# Mutating a minibinder against a phosphotransferase EIIB domain

The surface this binder covers is formed by helices, loops and parts of strands, and it mixes glycines and threonines with hydrophobic and charged side chains. It belongs to a phosphotransferase system EIIB component type 2/3 domain-containing protein from the Terrabacteria group.

Target sequence: MRTYRILSACGTGIATSTVASETCKRLLAERGIPSVDISECKALEVVGRAEIFNPDVIIHTAEIPVNELKGYQTYRTLEFITGFGAEEKADEISEYLKSLE

Starting minibinder, 94 residues: SMKRRLERLVKQIYRTIKRLKNAQFALNAALRLANVVEKSDDDEELLDIAIRLAKGVMKWIRRNVNVGSSRVKEVLRELREAKEELERMKRALQ

This is the structural model for those sequences.
């Protein structure tokens, strides 16, 4: 199983992206995906960063321009901040990543 | 300011949840939100998170706490009012 690339985007501060990324990493490891490469950015940077990083999936807490990211699977992951629904969201993301094999 | 109103509402949500016994999961979620609000400047993102928190807490209470008591009913009402205020604040940004 390869290392998946995850781009994590938040509003103007990185703190939100870091919290979401830590939760994502832990929950994916619990679901049989122990190796992820997470890059964090601001939502304003996400299109340019996606072109450089070429993520397998984009997670975000702030609004992003989905119409400019049509080649990428995206998930809004407010659940990774609040904790409510986080397990179900991680199920969705893990199933998608495993389908890329 | 919008951020000051948000900080006040998050603190209100925390105090409201604190009136319940055995609600540590929900209380911890409110504390995480308070920390995120302190460290971020994106009002729309923070409002979305706060609205989702209020909804999640009310759902959790209805599943995990005896809703027959007047205290629990009052807590649910206060959380709904806070959620509605957050939603009004979000509409004001649009």
């Amino acid at each position: 199983m390869r290392t998946y690339r995850i781009l994590s985007a938040c509003g103007t501060g990185i703190a939100t992206s870091t919290v979401a990324s830590e939760t994502c990493k832990r929950l994916l490891a619990e679901r049989g995906i122990p190796s992820v490469d997470i890059s964090e950015c601001k939502a304003l940077e996400v299109v340019g960063r996606a072109e450089i990083f070429n993520p397998d999936v984009i997670i975000h807490t702030a609004e992003i321009p989905v119409n400019e990211l049509k080649g990428y699977q995206t998930y809004r992951t407010l659940e990774f901040i609040t904790g409510f629904g986080a397990e179900e969201k991680a199920d969705e993301i893990s199933e998608y990543l495993k389908s890329l094999e | 300011s919008m951020k000051r109103r948000l900080e006040r509402l998050v603190k209100q949500i925390y105090r409201t949840i604190k009136r319940l016994k055995n609600a540590q999961f929900a209380l911890n979620a409110a504390l995480r939100l308070a920390n995120v609000v302190e460290k971020s400047d994106d009002d729309e993102e923070l409002l979305d998170i706060a609205i989702r928190l209020a909804k999640g807490v009310m759902k959790w209470i209805r599943r995990n706490v005896n809703v027959g008591s007047s205290r629990v009913k009052e807590v649910l009402r206060e959380l709904r009012e806070a959620k509605e205020e957050l939603e009004r604040m979000k509409r004001a940004l649009q």

All structures and binding effects here are predictions, not measurements. Each candidate mutates the parent sequence, meaning the best binder so far, and replaces it only by ranking higher.

## E45Q

Binder E45, in helix 3, hydrogen-bonds to target T61 and the G11 backbone, and lies against T16 and A62. What happens when its carboxylate becomes an amide?

Result: The predicted effect is strongly negative, and the binder has no reliable placement. Glutamine is similar in size, so the charge or the paired acceptor oxygens probably matter.

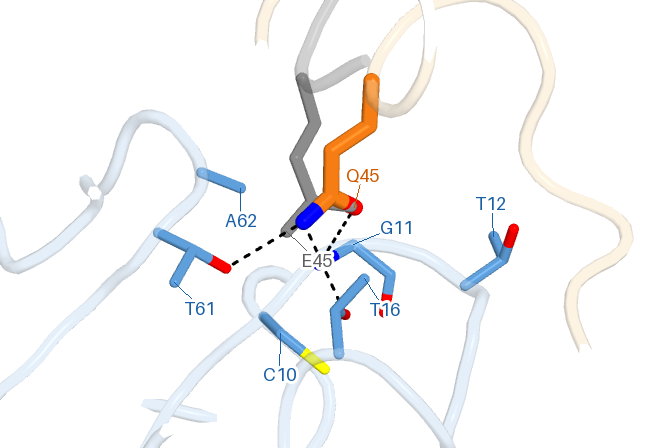
E45Q near target G11, T16, T61 and A62, with the old side chain gray, the new one orange and target residues blue. Dashes in these pictures mark polar contacts in a single prediction; the discussion ignores those that don't recur across predictions.

## D42Q

Binder D42 sits in a loop, against target G11. How does a longer, neutral side chain fare?

Result: The predicted effect is negative, with the binding position uncertain. Aspartate's short reach or its charge may suit this spot.

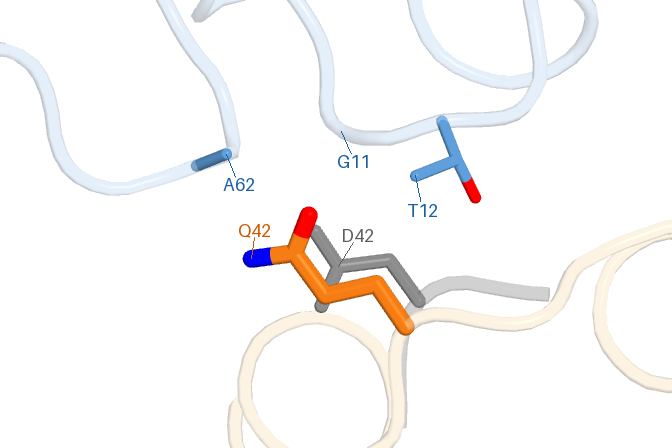
D42Q beside target G11, T12 and A62.

## K39G and E45I

Binder K39, in helix 2, touches target A15, while E45 hydrogen-bonds to target G11 and T61. What follows from glycine and isoleucine here?

Result: This pair has a strongly negative predicted effect and yields no dependable complex. Isoleucine cannot make glutamate's hydrogen bonds, and glycine may loosen the helix.

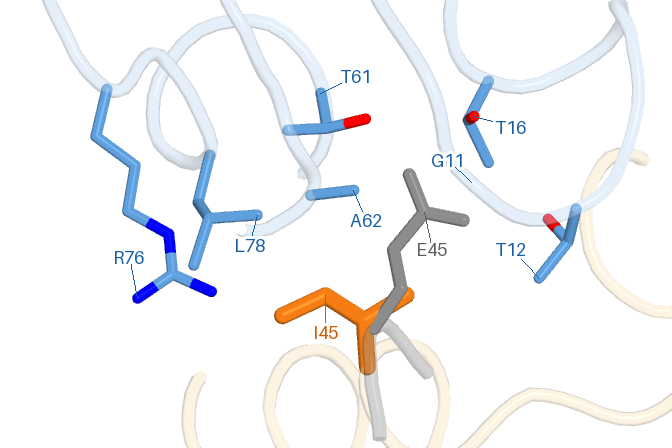
E45I with target G11, T16, T61 and A62.

## L53N

Binder L53, in helix 3, rests against target T82 and F84. What does polar asparagine do in its place?

Result: The predicted effect is sharply negative, with no settled arrangement. An amide is probably a poor partner for the target's phenyl ring.

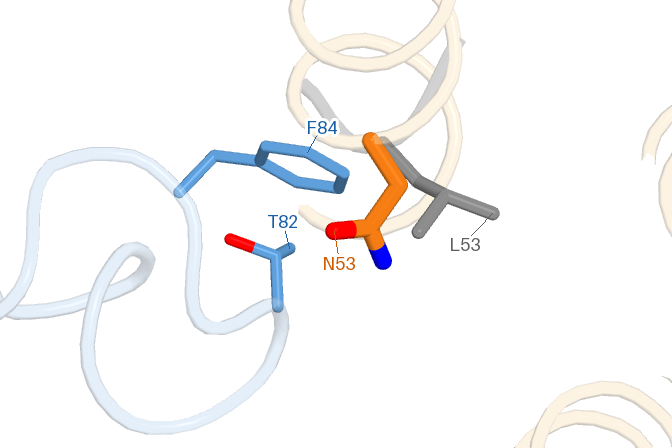
L53N overlaid on the parent's pose, near target T82 and F84.

## D42H and G56L

Binder D42 meets target G11, and binder G56, in helix 3, grazes target F84. What if both grow?

Result: Together they have a strongly negative predicted effect, and the binder cannot be placed with confidence. Crowding or the lost charge could be responsible.

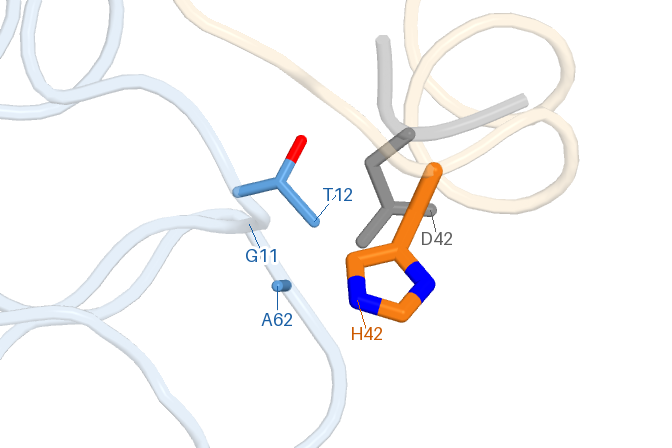
D42H overlaid on the parent's pose, near target G11, T12 and A62.

## D41S

Binder loop residue D41 only brushes target T12. Does serine make a difference?

Result: It does, and the predicted effect is strongly negative, with no trustworthy placement. So slight a contact does not explain the loss.

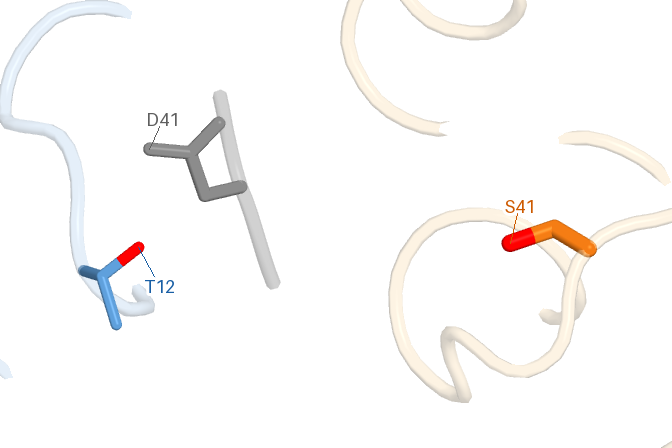
D41S overlaid on the parent's pose, beside target T12.

## F25L and K39W

In binder helix 2, F25 leans on target F84 and K39 on target A15. What comes of removing one aromatic side chain and adding another?

Result: The predicted effect is heavily negative, and no clear complex emerges. Leucine may cover target F84 less well, or tryptophan may be too bulky.

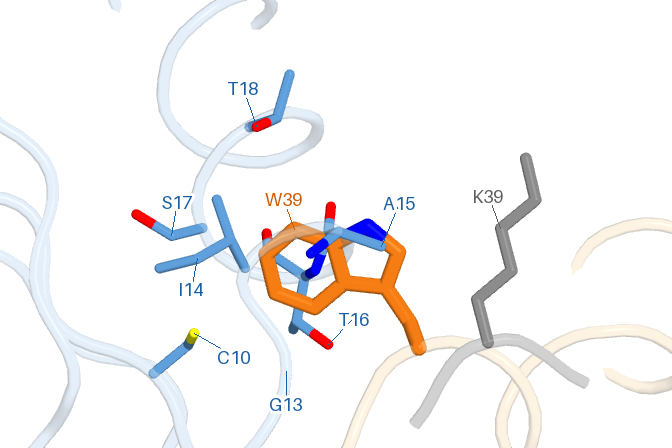
K39W overlaid on the parent's pose, near target G13, I14, A15 and T16.

## E45S

Binder E45 reaches target T61 and the G11 backbone. How does a short hydroxyl side chain compare?

Result: Serine's predicted effect is strongly negative, leaving the binding position unresolved. It can hydrogen-bond, but its shorter reach and lack of charge probably count against it.

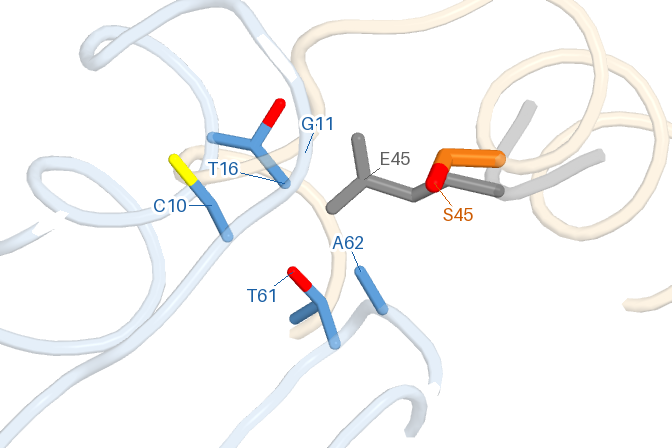
E45S overlaid on the parent's pose, near target G11, T16 and T61.

## E45Q and D48H

Binder E45 hydrogen-bonds to target G11 and T61. One helical turn along, D48 forms a salt bridge with target R76. What happens when both acids are replaced?

Result: The predicted effect is strongly negative, without a reliable pose. E45Q alone is already very costly, so the salt bridge's value remains unknown.

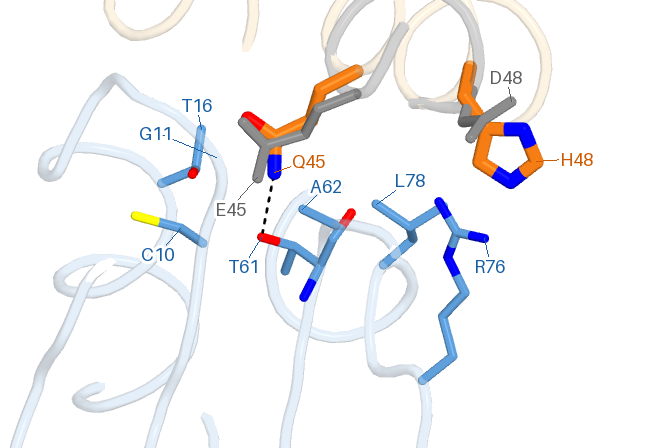
E45Q and D48H with target G11, T61, R76 and L78.

## V57A

Binder V57, in helix 3, touches target F84. What does trimming it to alanine do?

Result: The predicted effect is strongly positive, and V57A enters the parent sequence. A57 still touches target F84, and binder A26 now does too. Removing valine's branch near the backbone may let the ring settle between the helices, and alanine also favors helix formation.

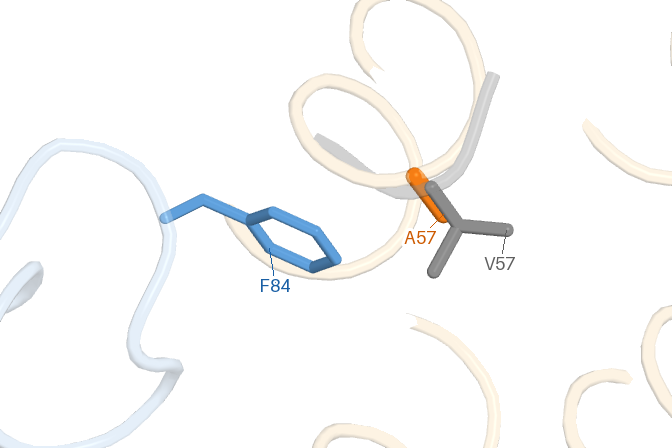
V57A beside target F84.

## F25P and S40R

Binder F25 now lies against target G83 and F84, while binder loop residue S40 skims target G13. How do proline and arginine fare?

Result: A strongly negative effect is predicted, with no convincing placement. Proline probably disrupts helix 2 as well as removing an aromatic contact, though arginine may contribute.

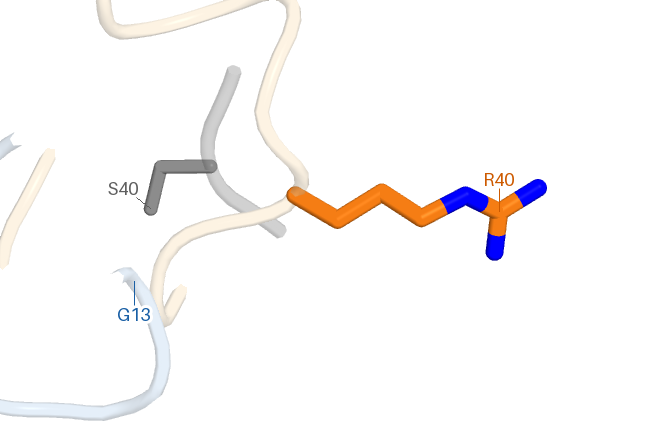
S40R beside target G13.

## D42L and A57Y

In the parent sequence, D42 touches target G11 and hydrogen-bonds to the T12 backbone, while A57 meets target F84. What do leucine and tyrosine bring?

Result: Their predicted effect is strongly negative. L42 makes no lasting contact. Y57 touches target F84, and binder I49 and L53 gain contacts with target L78 and T82 respectively. However, binder F25 and A26 lose target F84, and F25 also loses G83. Tyrosine may displace helix 2 from the ring, compounding the lost hydrogen bond.

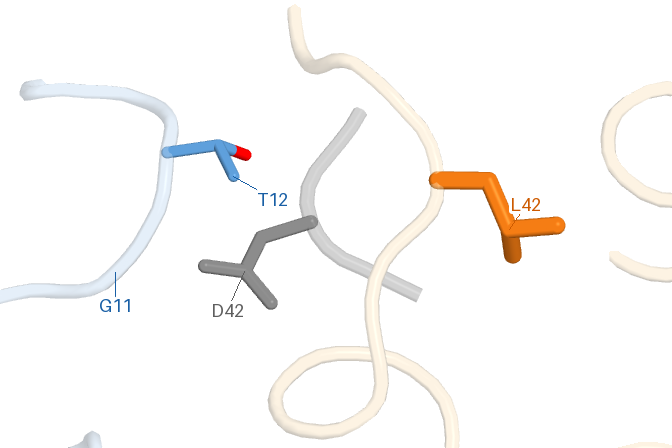
D42L near target G11 and T12.

## K39A and D42Y

Binder K39 contacts target A15, and binder D42 engages target G11 and T12. What if the first shrinks and the second becomes aromatic?

Result: The predicted effect is steeply negative. Neither new residue keeps a steady contact, and the binder shifts, separating its A26 from target F84 and its E45 from target T16. Binder D48 also leaves the like-charged target E63, but any relief seems insufficient. Tyrosine may fit poorly against the target loop, though its share is not isolated.

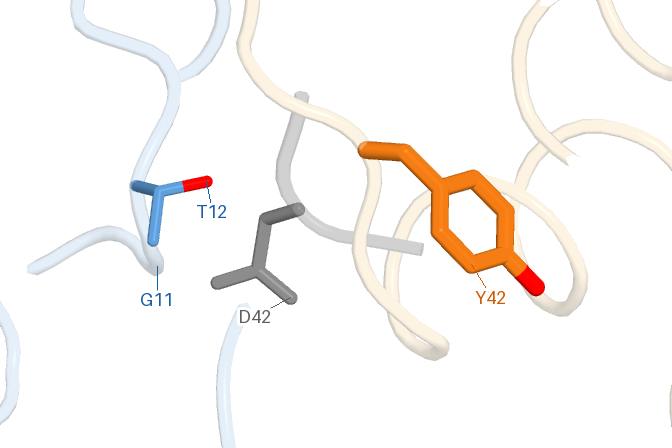
D42Y near target G11 and T12.

## A29S and R52H

Binder A29, in helix 2, touches target F84. R52, in helix 3, lies along target L78 and T82 and forms a salt bridge with E79. How do serine and histidine compare?

Result: The pair has a strongly positive predicted effect, and both mutations join the parent sequence. S29 keeps the ring contact and hydrogen-bonds to the target T82 backbone. H52 nestles against target L78, E79, T82 and F84, with a hydrogen bond to T82. Binder R32 and V36 gain target V19 and T16 respectively, while binder A26 and L53 lose F84. A closer fit around target T82 may outweigh the lost salt bridge, but neither mutation can be credited alone.

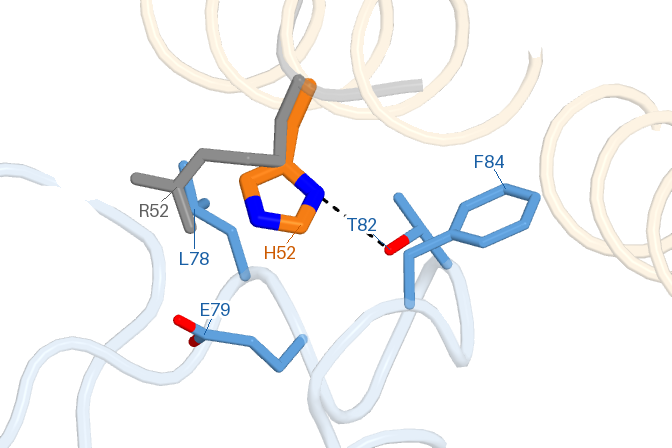
R52H among target L78, E79, T82 and F84.

## S29A and L33V

Binder S29 touches target F84 and hydrogen-bonds to the T82 backbone. L33, also in helix 2, has no persistent target contact. What follows from restoring alanine and shortening the leucine?

Result: The predicted effect is positive, and this candidate becomes the parent sequence. V33 meets target T82, A29 keeps target F84, and binder A26 regains it. The serine hydrogen bond appears dispensable here, perhaps because nonpolar packing compensates.

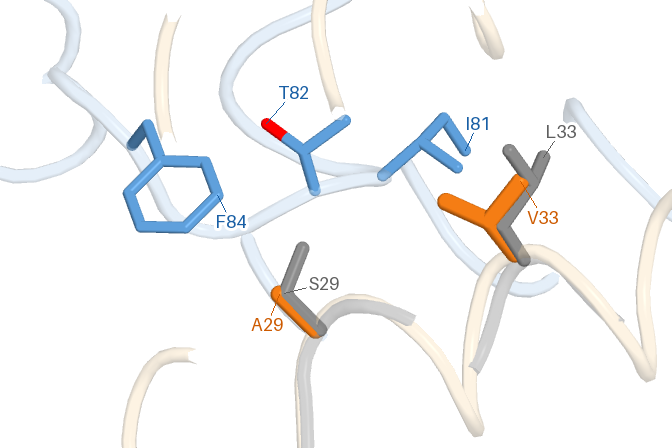
S29A and L33V with target I81, T82 and F84.

## E45V and H52K

Binder E45 now hydrogen-bonds to target G11, T16 and T61, while H52 bonds to target T82 and touches F84. What do valine and lysine change?

Result: The predicted effect is strongly negative. V45 retains only contact with target T61 and A62, and binder V36 loses target T16. K52 forms a salt bridge with target E79 but gives up F84 and the T82 hydrogen bond. Although binder D42 gains a bond to the target G11 backbone, the lost hydrogen bonds probably matter more.

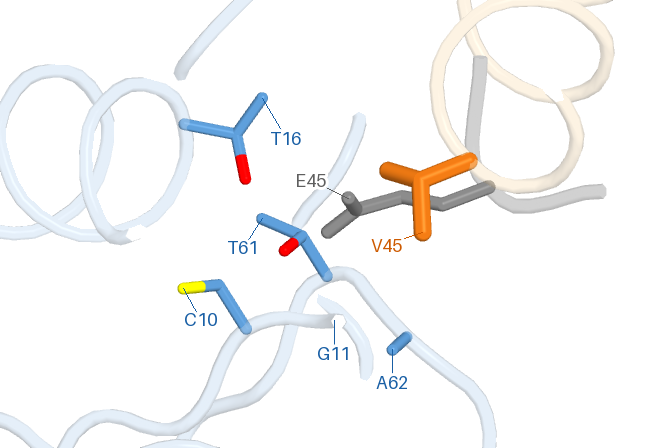
E45V with target G11, T16, T61 and A62.

## A57L

Binder A57 sits against target F84. How does the larger leucine fare?

Result: The predicted effect is roughly neutral, so the parent sequence keeps alanine. L57 touches target F84, while binder A26 loses that contact and binder F25 loses target G83. Since leucine is tolerated, valine's drawback was probably its branching or weaker helix preference rather than its size.

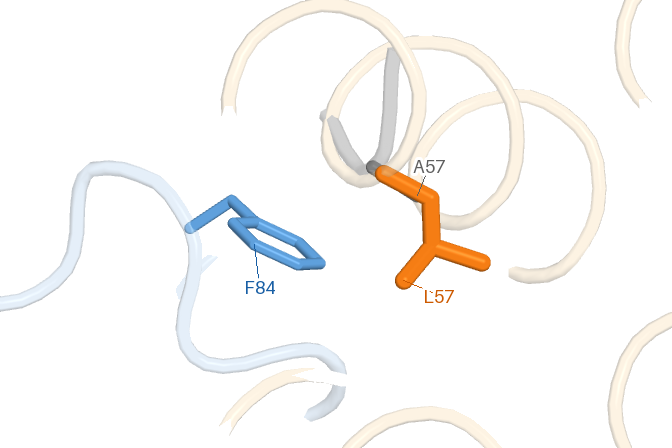
A57L beside target F84.

## What this target wants from a binder

The best design is the S29A and L33V candidate. It differs from the start by L33V, R52H and V57A, and ranks far above it with a confidently predicted interface.

Final sequence: SMKRRLERLVKQIYRTIKRLKNAQFALNAALRVANVVEKSDDDEELLDIAIHLAKGAMKWIRRNVNVGSSRVKEVLRELREAKEELERMKRALQ

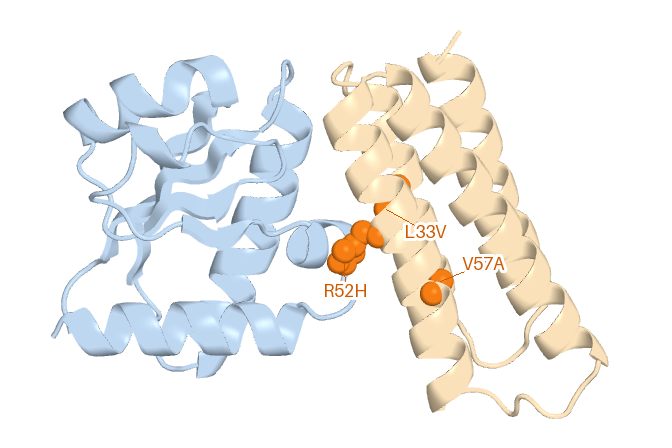
The final complex, with the target pale blue, the binder pale orange and side chains that differ from the start as orange spheres.

The predictions favor glutamate at binder position 45, accepting hydrogen bonds from target T16, T61 and the G11 backbone. They also favor keeping the binder's loop aspartates, D41 and D42. Every candidate that replaces one of these acids ranks lower. Binder D48 retains its salt bridge with target R76, though it is never mutated alone.

Around target F84, the predictions favor a nonpolar cradle of binder F25, A26, A29, A57 and W60, with alanine or leucine preferred to valine at 57. Target T82 is best served by binder H52 and V33, each introduced alongside another mutation. The predictions disfavor asparagine at binder position 53 and, less certainly because the mutations come in pairs, replacing F25 or K39, leucine at 56 and tyrosine at 57.